Designing a minibinder for an aminoglycoside phosphotransferase

The target is an aminoglycoside phosphotransferase from Rhodobacterales.

Target sequence: MTETRRTEFPAGWGALDADEAAECTRQLALELGPDDPFSPFFEIGAIRAIGSSTTSHHVVYEIDDWEAPYFVSKLSWEEPDRRPALLQWLRPIDRPDPGVVPISNFGQLDGWRD

Starting binder: STEEQIIEVYERKIKELEGFIEEVEELILSGKGKEVAIEILEQLIPSLGRLKKNFRQFLERQRRRNNQ

Folding the sequences together gives this model.
């Protein structure tokens, strides 16, 4: 794991503080769901939100032990699923796919479209 | 290591889901709530398949990384 806290994001992006990062990380895990290939990464803390767009719901994440060091997702921020956990697993609510778009460096965030 | 931790999570999730499938199959055999149990099983089997596929893909990626 590299220490990847970047001191400079391109225009239109800003660093998340610890509370915002935790919230965005949890939200992505909820939106991807328990069946998603990244679920084990979330469980062990291998994915962490580090920055977000100032004009959209896009968030950049750092990820350990993957093909790329970062990825971008677009959070919908739909209401949390309040059904029992087993039902959430068996019958997931249809939601917009936040996506997992790999990036190698923060220069690739420049000009990112909503 | 991060890789070992992720492997352990996959293995645990697979074992848990396999165990739950066995419990649901026992409910079907008992006849109690059979229609609901069948509906649940129809969702669990594909979920187990996806989980195993994701694990296999993860292991393949790790092999290629380690081979370099």
């Amino acid at each position: 794991m590299t220490e990847t806290r970047r001191t400079e994001f391109p225009a239109g992006w800003g660093a998340l503080d610890a509370d915002e990062a935790a919230e965005c990380t949890r939200q992505l895990a909820l939106e991807l769901g328990p069946d998603d290939p990244f679920s084990p990464f979330f469980e062990i803390g291998a994915i962490r939100a580090i920055g977000s767009s100032t004009t959209s719901h896009h968030v950049v994440y750092e990820i350990d032990d993957w093909e790329a060091p970062y990825f971008v997702s677009k959070l919908s921020w739909e209401e949390p699923d309040r059904r029992p956990a087993l039902l959430q697993w068996l019958r997931p609510i249809d939601r917009p796919d936040p996506g997992v778009v790999p990036i190698s460096n923060f220069g690739q965030l420049d000009g990112w479209r909503d | 290591s991060t890789e070992e931790q992720i492997i352990e999570v996959y293995e645990r999730k697979i074992k848990e889901l396999e165990g739950f499938i066995e419990e649901v199959e026992e409910l079907i055999l008992s006849g109690k709530g059979k229609e609901v149990a069948i509906e649940i099983l129809e969702q669990l089997i594909p979920s187990l398949g996806r989980l195993k596929k994701n694990f296999r893909q993860f292991l393949e990626r790790q092999r290629r990384r380690n081979n370099q």

Every structure and binding change here is a computational prediction, not an observation.

1. Problem: Binder L17, in helix 1, rests against target W89. In helix 2, A37 has no steady contact, while R65 lies against target D65 and forms a salt bridge with it. Do L17H, A37M and R65K together raise, lower or preserve binding? Solution: They raise predicted binding, and this mutant becomes the incumbent. K65 keeps the bridge, H17 and M37 make no lasting contact, and binder Q62 loses its hydrogen bond to D65. These contacts do not explain the gain.

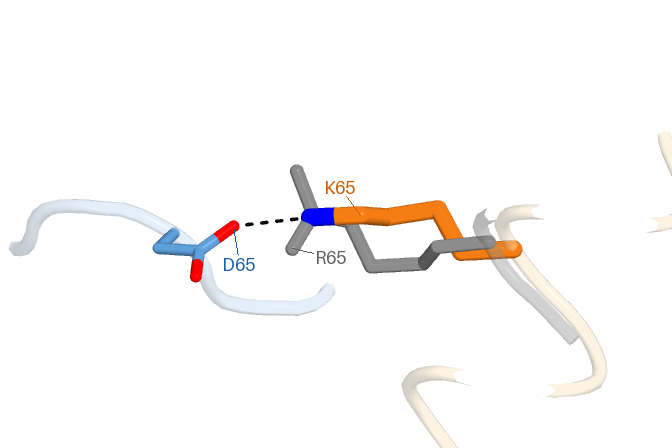
R65K beside target D65, with the old side chain gray, the new one orange and target residues blue. Dashes in these pictures mark polar contacts in a single prediction; the description keeps to bonds found in a majority of the models.

2. Problem: In helix 2, binder L44 touches target W89, N54 meets P37 and hydrogen-bonds to the D35 backbone, and R61 grazes W66 and E67. Should we expect L44F, N54R and R61M to change binding? Solution: Yes, predicted binding is much worse, with no reliable placement of the binder. A long arginine may not fit where asparagine did, but the mutations cannot be judged separately.

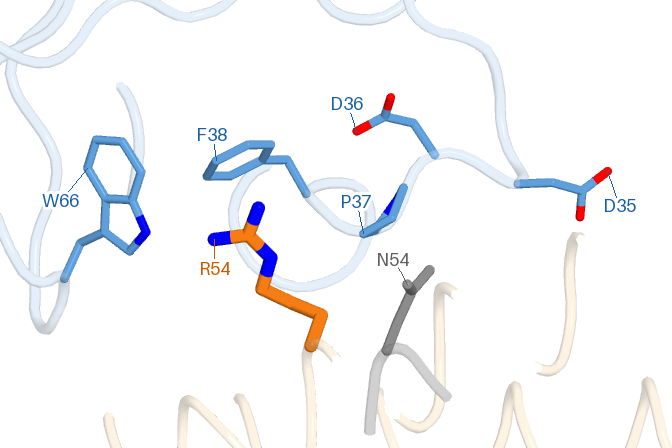
N54R with target D35, D36, P37, F38 and W66.

3. Problem: Binder R12 and K13, in helix 1, form salt bridges with target E43, and S47, in helix 2, hydrogen-bonds to D35. Agree or disagree: R12Y, K13E and S47T make a better binder than the incumbent? Solution: Disagree; it is predicted to bind far worse, and its position is uncertain. Removing these positive charges and placing an acid near E43 plausibly turns attraction into repulsion.

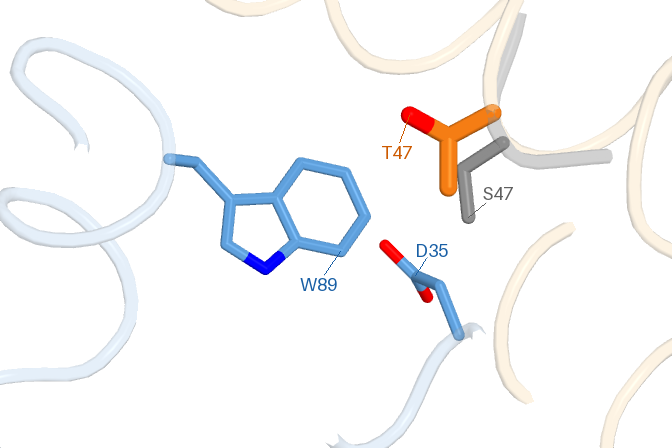
S47T with target D35 and W89.

4. Problem: Binder K13 pairs with target E43, F58 in helix 2 leans on F41, and K65 pairs with D65. Assume K13V, F58W and K65N are introduced. Is binding predicted to drop? Solution: Yes, steeply, and no convincing complex emerges. Valine and asparagine cannot form salt bridges, and tryptophan may crowd its site; any of these could contribute.

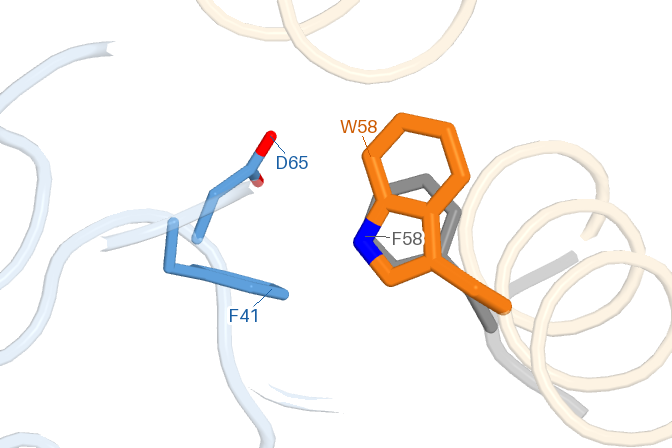
F58W with target F41 and D65.

5. Problem: Binder T2, at the start of helix 1, touches target D65, and Q43, in helix 2, touches W89. With T2K and Q43I, would the binder hold on more firmly? Solution: No, less firmly, by prediction. K2 reaches target I44 and bridges to D64, I43 contacts W89 and L90, and binder R61 pairs with E67. However, K2 also sits near target R48, whose positive charge may offset these gains.

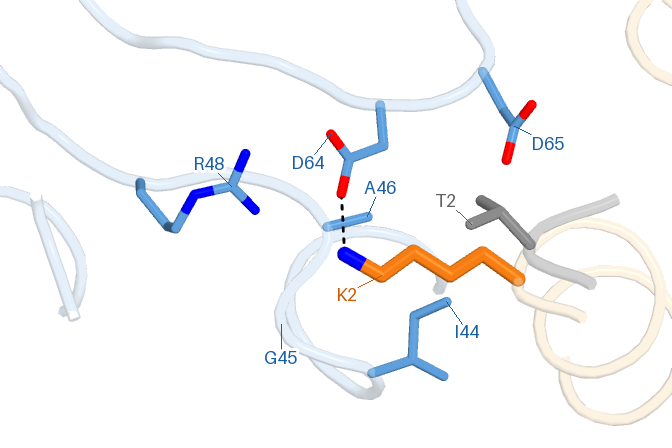
T2K with target I44, R48, D64 and D65.

6. Problem: Binder E3, in helix 1, makes a backbone hydrogen bond to target D65 despite their like charges. R12 bridges to target E43, and R50, in helix 2, to D35. Do E3N, R12L and R50L raise, lower or preserve binding? Solution: They sharply lower predicted binding, leaving no trustworthy binding geometry. Losing the arginines that face target acids probably outweighs any relief of repulsion at position 3.

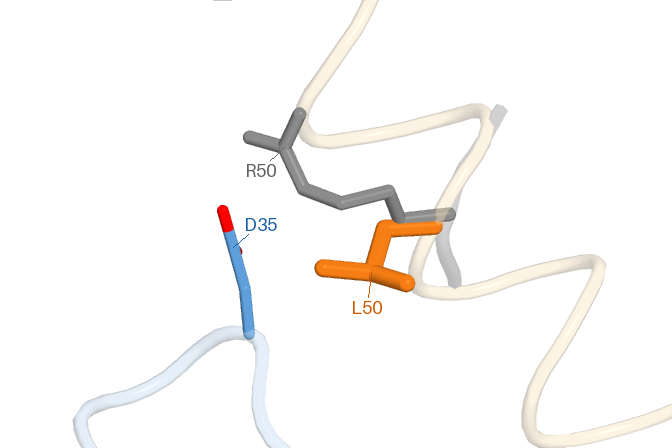
R50L near target D35, with the mutant laid onto the earlier design's pose.

7. Problem: In helix 2, binder E39 pairs with target R91, R61 brushes W66 and E67, and K65 pairs with D65. Should we expect E39Y, R61L and K65R to leave binding intact? Solution: No, the prediction is far worse, and the binder finds no dependable position. The starting design docked with R65, so suspicion falls more on the charges removed at 39 and 61.

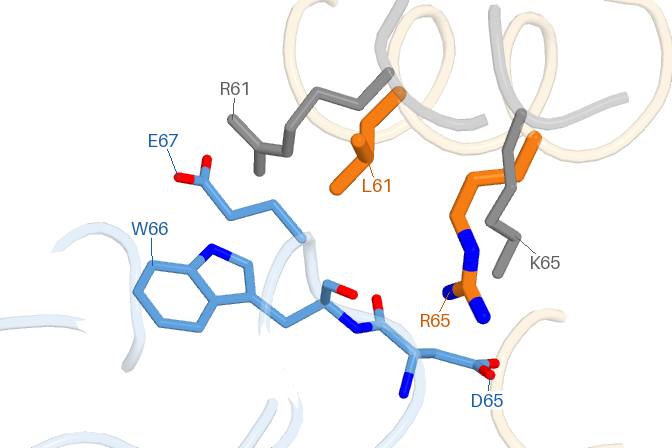
K65R and R61L with target D65, W66 and E67.

8. Problem: Binder V36, in helix 2, only skims target L86, as R61 does W66 and E67. Is the claim that V36A and R61Q improve on the incumbent justified? Solution: No, predicted binding is much weaker, with no credible docking. Such light contacts hardly explain this. Every mutant replacing R61 fares badly, suggesting that its charge near E67 matters, though it never changes alone.

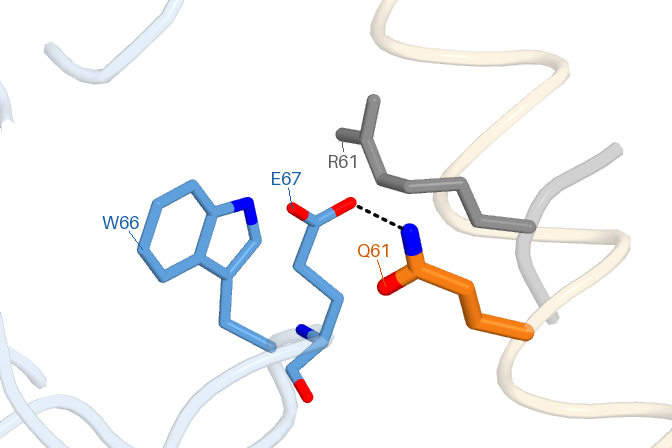
R61Q with target W66 and E67.

9. Problem: Binder I6, in helix 1, nestles against target F41 and I44. Assume I6M alone is introduced. Is binding predicted to drop? Solution: Yes, it drops. M6 keeps those neighbors and adds P40, while binder K13 gains contacts with P34, S39 and P40. But binder T2 leaves D65, Y10 loses its hydrogen bond to the P37 backbone, and E39 loses R91. Compact, branched isoleucine may seat the helix better.

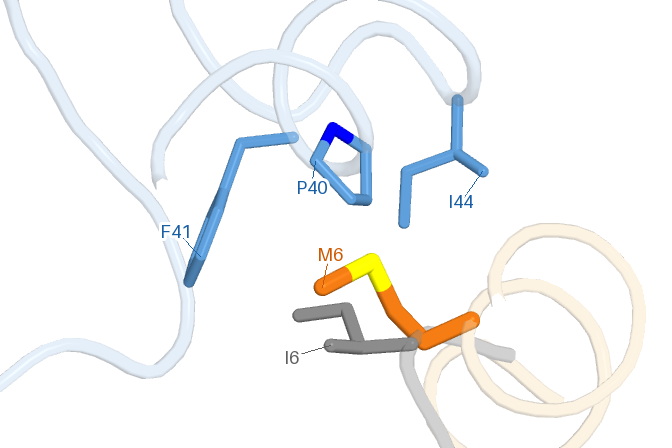
I6M with target P40, F41 and I44.

10. Problem: Binder T2 touches target D65, and R12 bridges to E43. Would T2I and R12L give a firmer grip? Solution: No, the predicted grip is far weaker. I2 touches target D64 and D65, but L12 has no stable partner, and binder V9 loses contact with E43. The missing salt bridge is the likeliest cause, since every mutant lacking R12 does very poorly, though each carries other mutations.

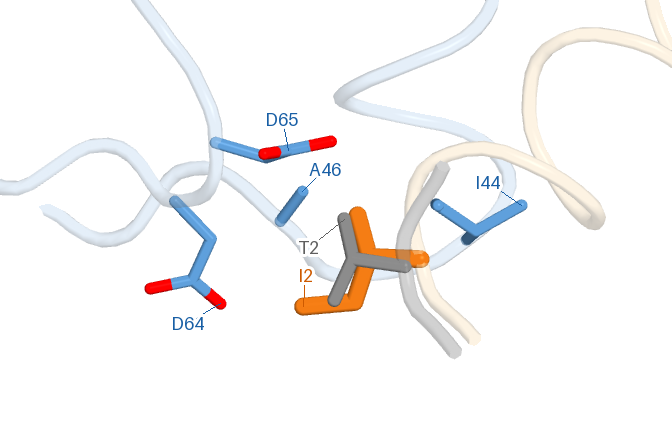
T2I with target I44, A46, D64 and D65.

11. Problem: Binder E3 has a backbone hydrogen bond to the like-charged target D65, and Q43 lies against W89. Do E3A and Q43E raise, lower or preserve binding? Solution: They lower it in the prediction. A3 keeps the bond without the repulsion, and E43 of the binder touches L90 instead of W89. Binder F20 gains L86 and W89, and Q62 bonds to D65. A charge beside this greasy patch may cost more than those contacts return.

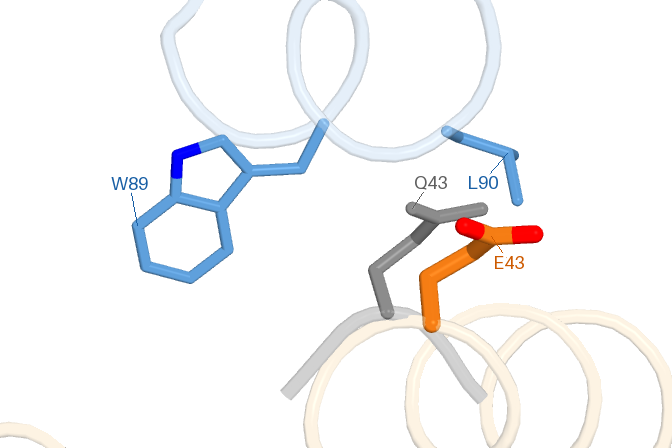
Q43E with target W89 and L90.

12. Problem: Binder F58 rests on target F41. Should we expect F58M to leave binding intact, or change it? Solution: It changes predicted binding greatly for the better, and this mutant becomes the incumbent. The binder shifts, with M58 against target P37 and F38. Binder Y10 gains F41, K13 hydrogen-bonds to the P34 backbone, and H17 to D35. Meanwhile, binder E39, I40 and Q43 lose R91, L86 and W89, respectively. Flexible methionine probably permits a fit that a rigid ring obstructs.

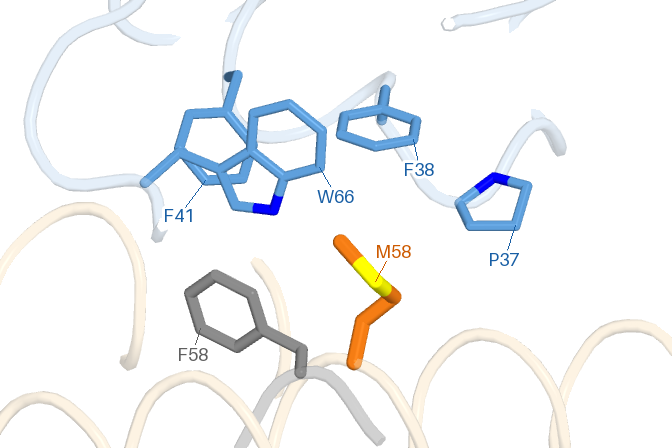
F58M with target P37, F38, F41 and W66, with the old binder laid onto the new pose.

13. Problem: In helix 2, binder F55 covers target D35, D36, P37 and P40, and Q62 hydrogen-bonds to the D65 backbone. Agree or disagree: F55H with Q62V beats the incumbent? Solution: Disagree; it is predicted to bind worse. H55 retains only D35 and P40, and V62 trades the hydrogen bond for packing against F41 and W66. Binder K13 gains P40, but H17 loses its bond to D35. Smaller, more polar histidine may cover the prolines less well.

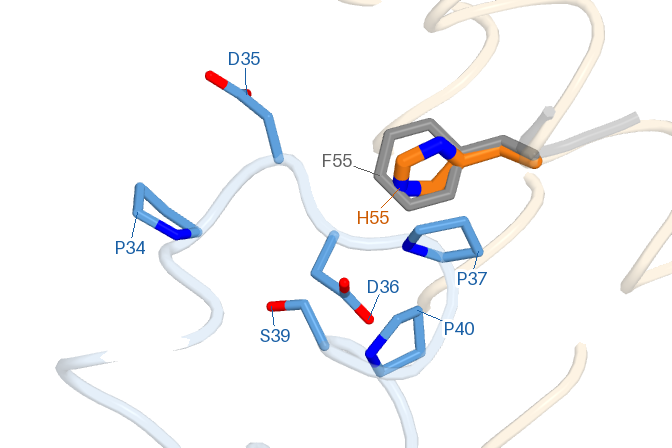
F55H with target D35, D36, P37 and P40.

14. Problem: Binder L44 sits against target L86, W89 and L90, and L51, also in helix 2, against D35. Assume L44Y and L51I are introduced. Is binding predicted to drop? Solution: No, it rises, and this mutant becomes the incumbent. Y44 contacts L86 and W89, and I51 stays on D35. Binder Q43 and S47 now pack against W89, F20 and L48 leave it, and S47 loses its hydrogen bond to that residue's backbone. Q62 gains F41. Tyrosine may suit this patch's edge, but neither mutation is isolated, and the earlier mutant containing L44F warns against assuming any ring will do.

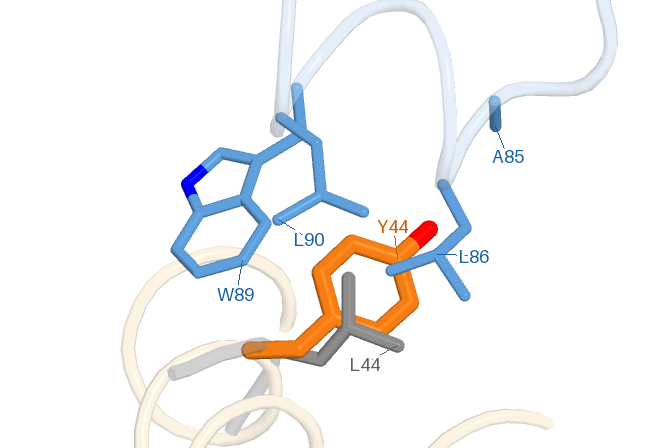
L44Y with target A85, L86, W89 and L90.

15. Problem: Binder Y44 lies against target L86 and W89. Would Y44P hold the target more firmly? Solution: No, far less firmly in the model, which cannot place the binder with confidence. Proline removes the aromatic surface and lacks the backbone NH that helices use for hydrogen bonding, so it probably distorts helix 2.

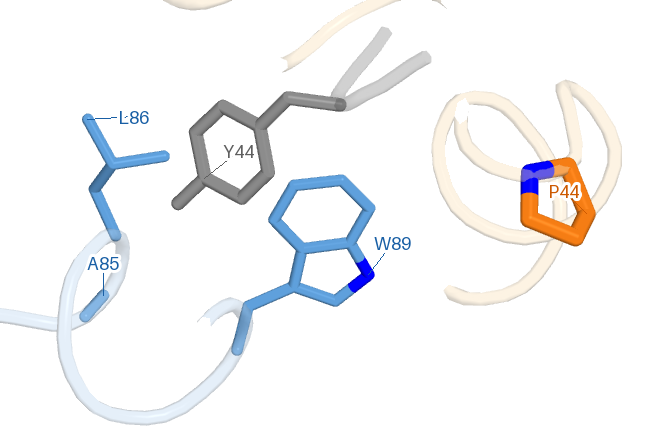
Y44P near target A85, L86 and W89, with the mutant laid onto the earlier design's pose.

16. Problem: Binder Q62 touches target F41 and hydrogen-bonds to the D65 backbone. Does Q62M raise, lower or preserve binding? Solution: It roughly preserves predicted binding, and the incumbent stays. M62 contacts F41 and W66, binder M58 and R61 also reach W66, and E3 regains its backbone bond to D65, while F55 loses D36. The added packing seems to balance the lost interactions.

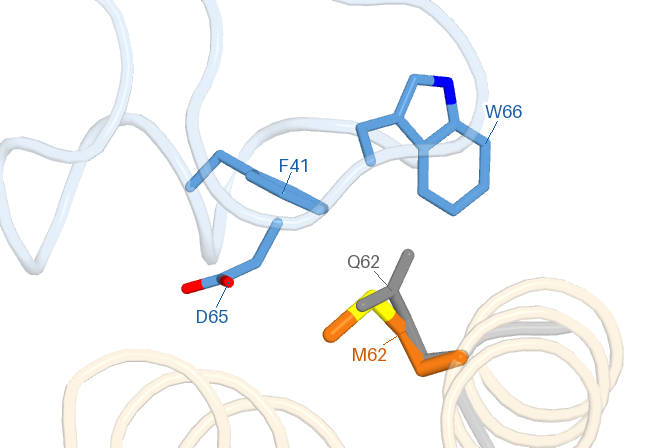
Q62M with target F41, D65 and W66.

The best design is mutant 14, carrying L17H, A37M, L44Y, L51I, F58M and R65K. It is predicted to bind far better than the starting binder, with a confidently modelled interface.

Final binder: STEEQIIEVYERKIKEHEGFIEEVEELILSGKGKEVMIEILEQYIPSLGRIKKNFRQMLERQRRKNNQ

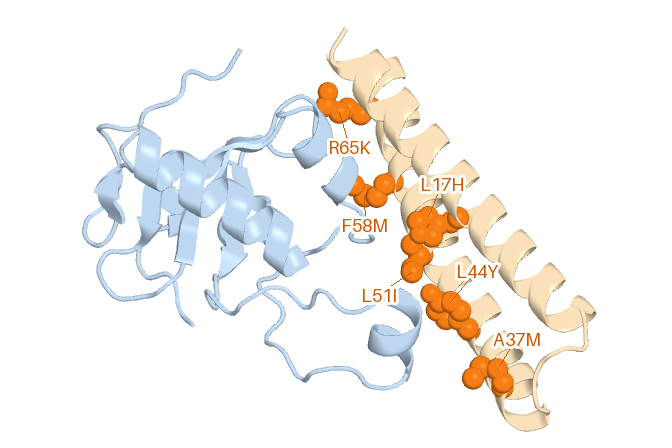
The final complex, with the target pale blue, the binder pale orange and side chains that differ from the start as orange spheres.

What does this target want? The predictions favor a nonpolar center: binder I6, Y10, F55 and M58 covering target P37, F38, P40, F41 and I44. Single mutations support branched isoleucine at 6 and flexible methionine at 58. Binder Y44 and the uncharged Q43 and S47 cover the patch around target W89, while position 62 accepts glutamine or methionine.

Around this center, the predictions favor positive side chains near target acids: binder R12 at E43, R61 at E67 and K65 at D65. Binder K13 and H17 supply hydrogen bonds to target P34 and D35. They disfavor proline at 44 and, with less certainty because the mutations come in groups, removing those positive charges, putting an acid at 13 or 43, or placing lysine at 2 near target R48.